Biochemist: A tryptophan sits in a loop of the target, right before its Cys-Pro-Ser-Cys motif. The protein is a thioredoxin domain-containing protein from the Patescibacteria group, and the binder is a helical minibinder of 91 residues.

Target: MGVVLVLVVVGGYVFFTKEDTSPPTLVNEESSRNTADQDVKKEAETQPAVVAAGSYEVYAPEKLAKAKDGKVLLFFRASWCPSCKALDADIRAHLKDIPKGVTILEVDYDKYTDLKQKYGVIMQHTLVQVDADGKQIVKWSASPTLASVVSNIQ

Starting binder: DEEELREKFRDIRRQLKALKREYRENKDYLSDEDKEEFRSMFRHMRREFYDSRRYWYAKYYDDDYFDEEEFREIYRFFLREIRIIREEFLN

Folding the sequences together gives this model.
């Protein structure tokens, strides 16, 4: 029974097959109705703010502004980095699980030397949460799954 | 301490050499796409190893702040990546 070996090697991650306690909630109801025909006045600035669905996008400097109304993470990855590929694949397989208001931005580790210097990023597979002015809120590395990434958001 | 720095970089280099040898011994069982992917990953990881070694030795000798735990995270990063490559292509 020596099952207490919780030293999590990478293989340990494949073991979790289990424990789902999530109840199956149904529902996707986006189509209930689309009432659009009305507003010919298209300066629609008065629409109530809808919290945007979570997203996984390629970094561009202007996207930092999304932190004004939500949370922005920079994911420093390289395509040649095996563990980065694994997290990228997990995020893409679970895009709908990215929380509303959260934007994850893929940052090419080999291209953005200035960002690496700014945030002290010294290895691939590093995530940095930033505010709308680009200041670091928290930094960590090696999350194996989207769920692990989300657990570190402040 | 300098001996730990030297031993851990030597260990990484030894594991990279072993990974390359295992690839040479098994490449005939890999598709052309897998061979190219392995070669790209290995080439970049080897370059990252030499850049990291230069950086950490410079920090150690410059009397700048040398964070031993941060260095050990770099060591664990290389071991983890090498293991993933081995499992994906050679097992």
């Amino acid at each position: 029974m020596g099952v207490v070996l919780v030293l999590v090697v990478v293989g340990g991650y494949v073991f979790f097959t289990k424990e789902d306690t999530s109840p199956p909630t149904l529902v996707n109801e986006e189509s209930s109705r689309n009432t659009a025909d009305q507003d010919v006045k298209k300066e629609a600035e008065t629409q109530p703010a809808v919290v945007a669905a979570g997203s996984y996008e390629v970094y561009a400097p202007e996207k930092l502004a999304k932190a004004k109304d939500g949370k922005v993470l920079l994911f420093f990855r390289a395509s040649w980095c095996p563990s980065c590929k694994a997290l990228d694949a997990d995020i893409r397989a679970h895009l709908k699980d990215i929380p509303k208001g959260v934007t994850i931005l893929e940052v090419d580790y080999d291209k953005y030397t200035d960002l690496k210097q700014k945030y002290g990023v010294i290895m691939q597979h590093t995530l940095v949460q930033v505010d709308a002015d680009g200041k670091q809120i928290v930094k960590w590395s090696a999350s194996p799954t989207l769920a692990s990434v989300v657990s570190n958001i402040q | 301490d300098e001996e730990e720095l030297r031993e851990k970089f030597r260990d990484i280099r030894r594991q990279l050499k072993a990974l390359k040898r295992e690839y040479r011994e098994n490449k005939d069982y890999l598709s052309d796409e897998d061979k190219e992917e392995f070669r790209s990953m290995f080439r970049h990881m080897r370059r990252e190893f030499y850049d990291s070694r230069r950086y950490w030795y410079a920090k150690y000798y410059d009397d700048d702040y040398f964070d031993e735990e941060e260095f050990r995270e770099i060591y664990r990063f290389f071991l983890r990546e090498i293991r993933i490559i081995r499992e994906e292509f050679l097992n």

Structural biologist: That tryptophan is the target's W80, and the binder meets the site with helices 2 and 3. Every structure and binding outcome here is predicted, not measured.

Biochemist: Take S40R, in binder helix 2, where the serine has no steady contact.

Structural biologist: Predicted affinity holds about level, so the starting design remains the incumbent. The pose shifts and the arginine lies against target W80, apparently for no net gain.

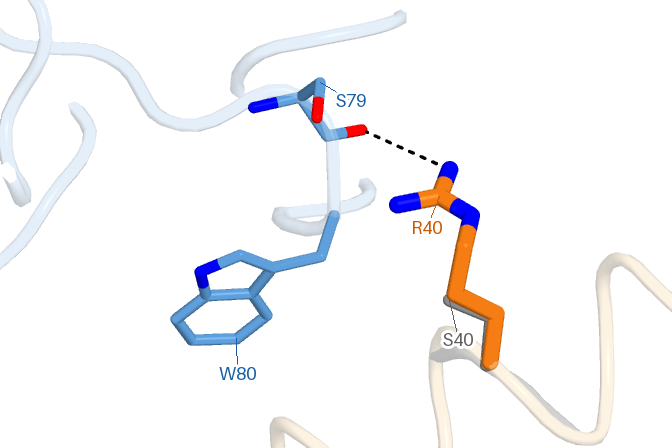
S40R near target S79 and W80, with the old side chain gray, the new one orange and target residues blue. In every panel, a dashed line is a polar contact in that particular model; some don't hold up in repeat predictions, and the text doesn't count them.

Biochemist: What about F77M+R83T+I85E in helix 3? Binder F77 rests on target M123 and Q124, binder R83 has no lasting contact, and binder I85 touches target P82.

Structural biologist: Predicted affinity falls steeply, and no reliable pose emerges. A charge against the nonpolar proline ring could be costly, but this mutant cannot separate the three replacements.

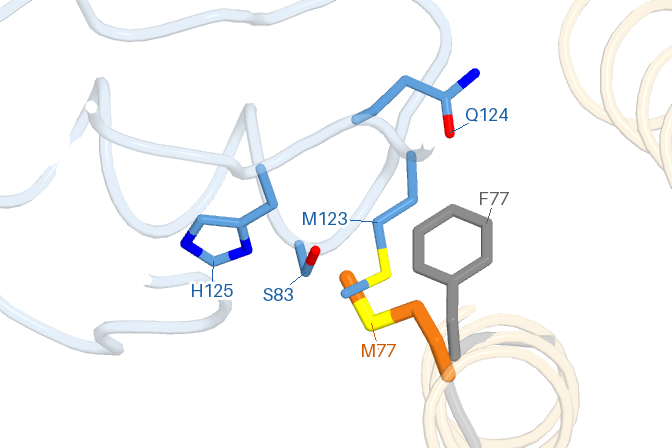
F77M with target S83, M123, Q124 and H125.

Biochemist: And M41Q? That helix 2 methionine lies against target P82 and K85.

Structural biologist: It lowers predicted affinity. In a shifted pose, the glutamine keeps P82 but loses K85. An amide probably suits the proline and the lysine's hydrocarbon stem less well than methionine does.

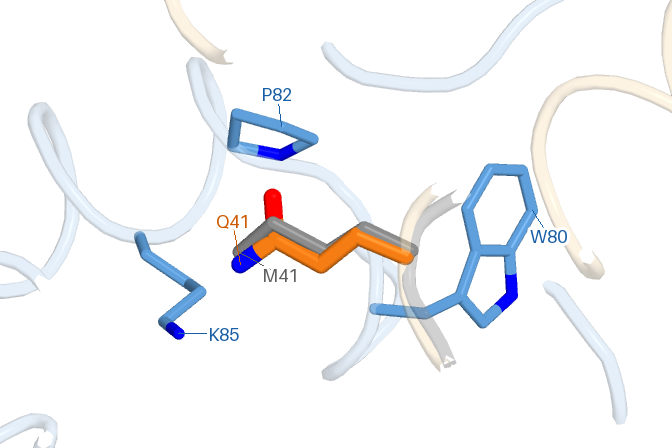
M41Q with target W80, P82 and K85.

Biochemist: E81D shortens a helix 3 glutamate that packs against target S83 and hydrogen-bonds to its side chain and backbone.

Structural biologist: Predicted affinity falls. The aspartate keeps those bonds but packs on P82 instead, and the binder moves. Binder E48, Y55 and F77 gain contacts with target Y109, I122 and H125 respectively, while binder M41 leaves P82, and E70 and I74 leave I122. Perhaps the shorter reach pulls the helices out of their better fit.

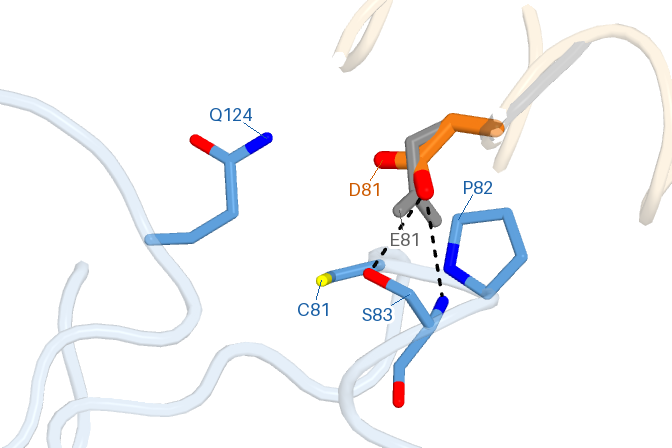
E81D with target C81, P82, S83 and Q124.

Biochemist: How does I85N fare, replacing only the binder isoleucine on target P82?

Structural biologist: There is a large fall in predicted affinity, with no dependable pose. Asparagine is similar in size but polar, so the proline seems to need a hydrophobic partner. That would also fit the earlier mutant containing I85E.

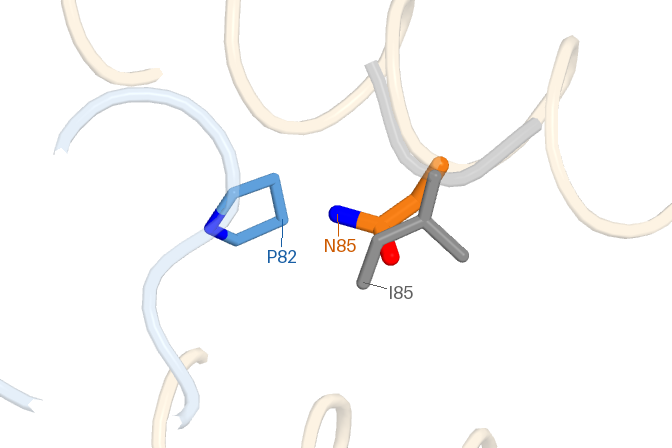
I85N beside target P82.

Biochemist: Consider Y55A+F78Y, in helices 2 and 3 respectively. Neither ring touches the target consistently.

Structural biologist: Predicted affinity rises, making this the incumbent. The pose adjusts, with A55 against target I122 and the new Y78 hydroxyl hydrogen-bonded to target Q124. The smaller residue may allow a closer approach while the hydroxyl satisfies an amide, though either replacement could account for the gain.

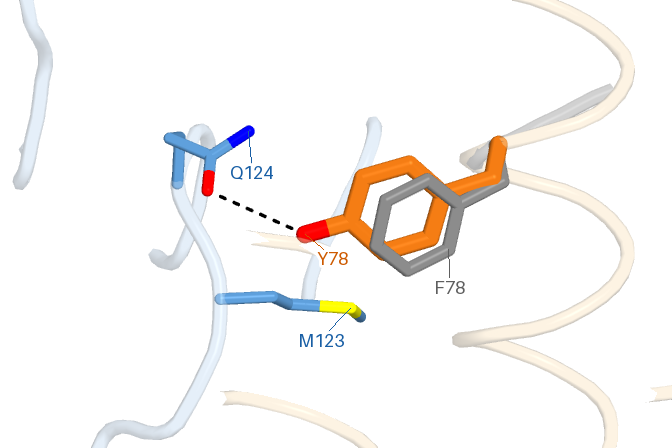
F78Y with target M123 and Q124.

Biochemist: Y65P changes a binder loop residue with no regular target contact.

Structural biologist: Up goes predicted affinity, and the proline is carried forward. The pose shifts, but this position still makes no steady contact, so contacts do not explain the result. Proline might stiffen the loop leading into helix 3.

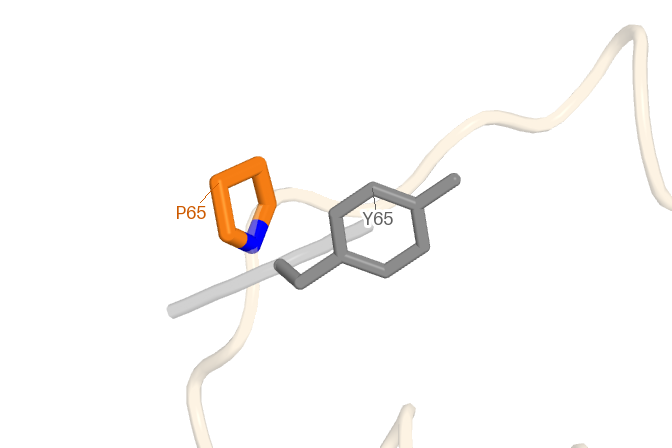
Y65P, with no target residue close enough to be drawn.

Biochemist: What does E81D do on this incumbent, where the glutamate still packs and hydrogen-bonds at target S83?

Structural biologist: Predicted affinity falls sharply. Again the aspartate keeps the bonds and trades packing on S83 for P82. As the binder shifts, its M45 reaches P82 and its W56 reaches I122, while its E70 loses I122. Keeping the hydrogen bonds seems insufficient without glutamate's length.

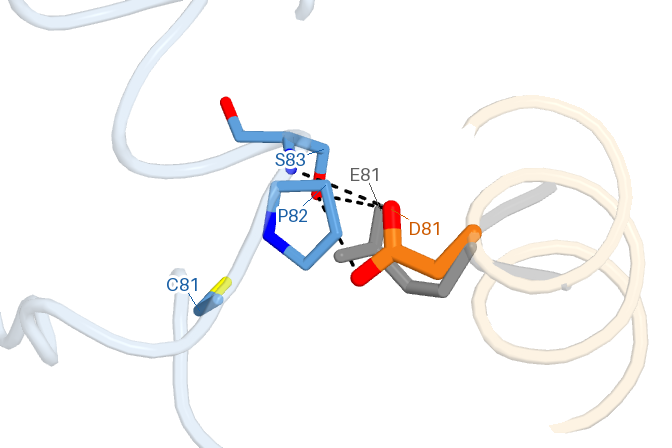
E81D with target C81, P82 and S83.

Biochemist: Then K20R+D64Y+F77L. Binder K20 in helix 1 and D64 in the loop lack steady contacts, while F77 now lies on target M123, Q124 and H125.

Structural biologist: This mutant raises predicted affinity and becomes the incumbent. Leucine keeps the same partners, and R20 and Y64 still have none. In the altered pose, binder E73 packs on target M123 and S141 and hydrogen-bonds to the S141 backbone, while binder I74 leaves I122. A smaller hydrophobe may let helix 3 settle differently, but its share of the gain is not isolated.

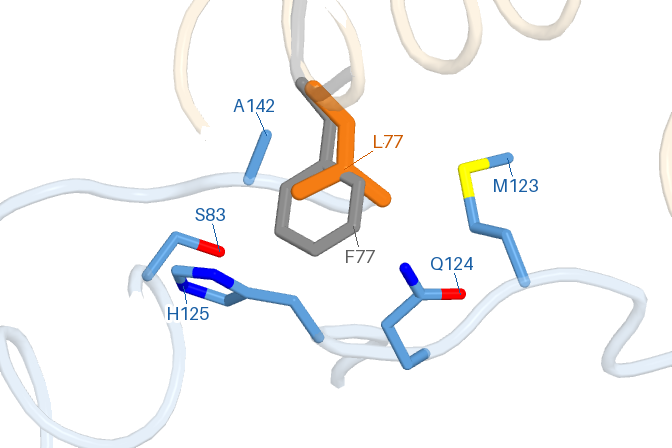
F77L with target S83, M123, Q124, H125 and A142.

Biochemist: What happens with Y60H? That helix 2 tyrosine has no persistent target partner.

Structural biologist: Predicted affinity falls a long way, and the binder cannot be placed with confidence. The contacts give no explanation. The tyrosine might support the binder's own fold.

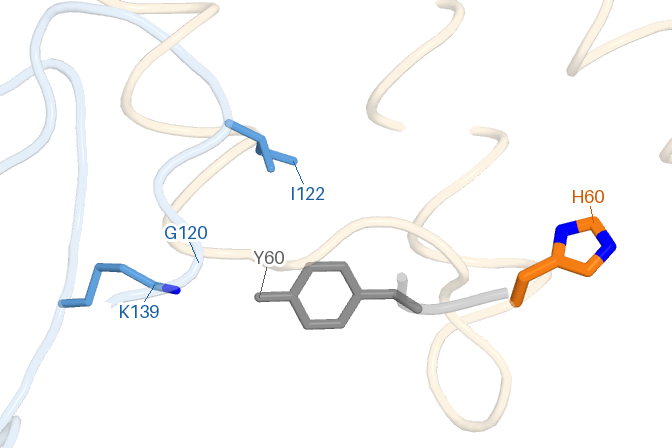
Y60H with target G120, I122 and K139.

Biochemist: Suppose we take S40R+M41Q+E81D. Binder S40 has no steady contact, M41 now touches target W80 and P82, and E81 packs on P82 and S83 and hydrogen-bonds to S83.

Structural biologist: The fall in predicted affinity is large, leaving no trustworthy pose. M41Q and E81D were each unfavorable alone, so they are the likelier causes, and the arginine does not rescue them.

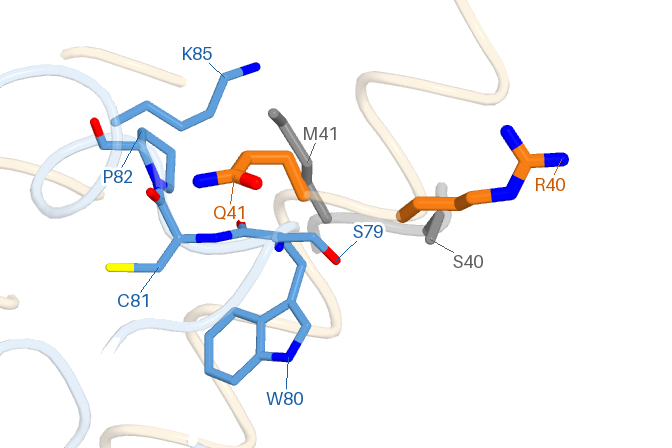
M41Q and S40R with target W80, P82 and K85.

Biochemist: E81L puts a hydrophobe in place of that same binder glutamate against target P82 and S83.

Structural biologist: Predicted affinity falls heavily, without a credible pose. Leucine can pack but its side chain cannot hydrogen-bond to the serine. Taken with aspartate, this suggests the position needs both reach and a hydrogen-bond acceptor.

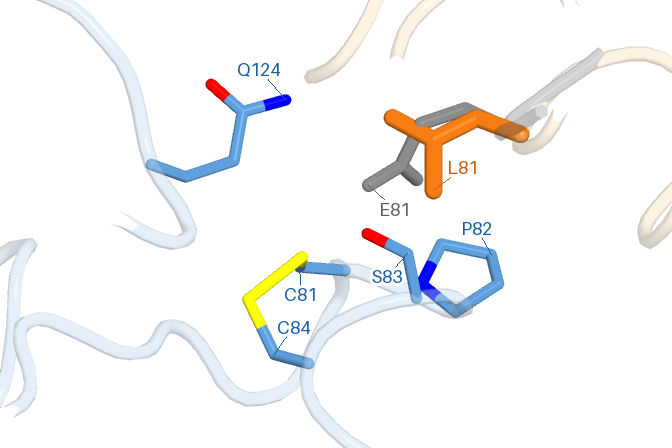
E81L with target C81, P82, S83 and Q124.

Biochemist: And M41Q+E81D, changing the methionine on target W80 and P82 and the glutamate on P82 and S83, while leaving binder S40 alone?

Structural biologist: Here too predicted affinity falls far, and no pose is convincing. The loss therefore does not require S40R. The pair plausibly weakens the hold of both helices around P82.

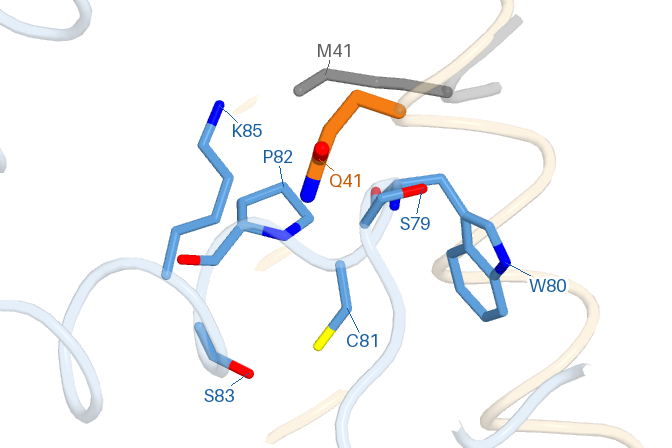
M41Q with target W80, P82, S83 and K85.

Biochemist: In helix 3 there is R80M. The binder's arginine touches target S83 and hydrogen-bonds to the backbone of target A142.

Structural biologist: Predicted affinity rises, and this mutant takes over as incumbent. With a shift in pose, methionine gives up the hydrogen bond and packs against S83 and A142. An uncharged, flexible chain probably fits beside these small residues without the cost of stripping water from arginine.

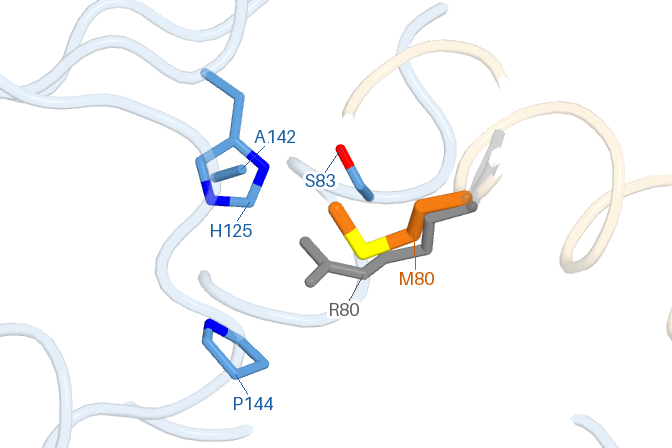
R80M with target S83, H125, A142 and P144.

Biochemist: How about D62Y+E81D? Binder D62 is a loop residue without steady contacts. E81 packs on target P82 and S83, and now hydrogen-bonds to Q124 as well as to the S83 side chain and backbone.

Structural biologist: Predicted affinity falls, so the incumbent stands. The pose moves and Y62 finds no partner. Aspartate retains P82 and the S83 bonds but loses the S83 packing and the Q124 bond. That fits its shorter reach, although D62Y may contribute.

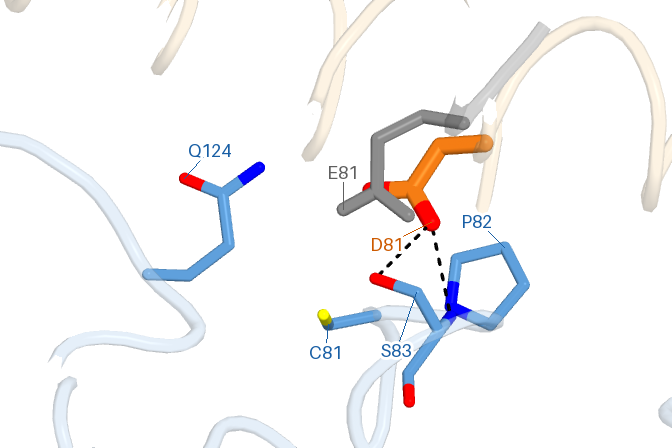
E81D with target C81, P82, S83 and Q124.

Biochemist: Which design is best overall?

Structural biologist: The one carrying K20R+Y55A+D64Y+Y65P+F77L+F78Y+R80M. Its predicted affinity is far above the start's, and its modelled interface is confident.

Final binder: DEEELREKFRDIRRQLKALRREYRENKDYLSDEDKEEFRSMFRHMRREFYDSRRAWYAKYYDDYPFDEEEFREIYRLYLMEIRIIREEFLN

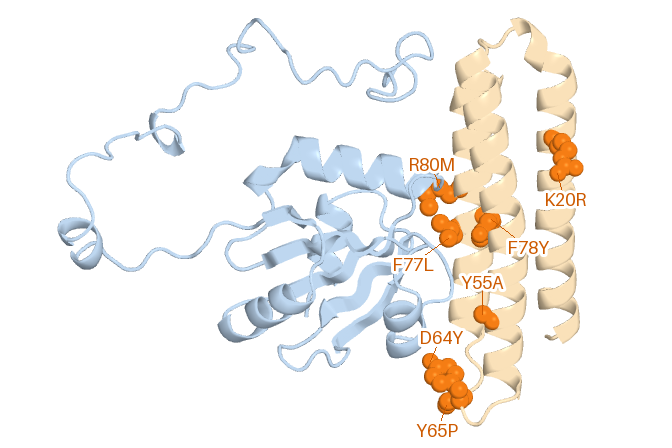
The final complex, with the target pale blue, the binder pale orange and side chains that differ from the start as orange spheres.

Biochemist: So what does this target want from a binder?

Structural biologist: The predictions favor nonpolar cover around target W80 and P82, with methionine at binder position 41 and isoleucine at 85. Binder H44, M45 and E48 also line W80, I84 touches P82, and E37 forms a salt bridge with target K85, though those positions were never varied. At binder 81 they favor glutamate, which reaches target S83 and Q124, and at binder 80 methionine against target S83 and A142.

Along the target's stretch from I122 to H125, the favored design has a small alanine at binder 55, a hydrophobic leucine at 77 and a hydrogen-bonding tyrosine at 78, each introduced alongside other replacements. The predictions argue against polar replacements at binder 41 and 85, and against shortening E81 or removing its carboxylate. They also favor proline at binder 65 and tyrosine over histidine at 60, so positions without steady target contacts deserve care too.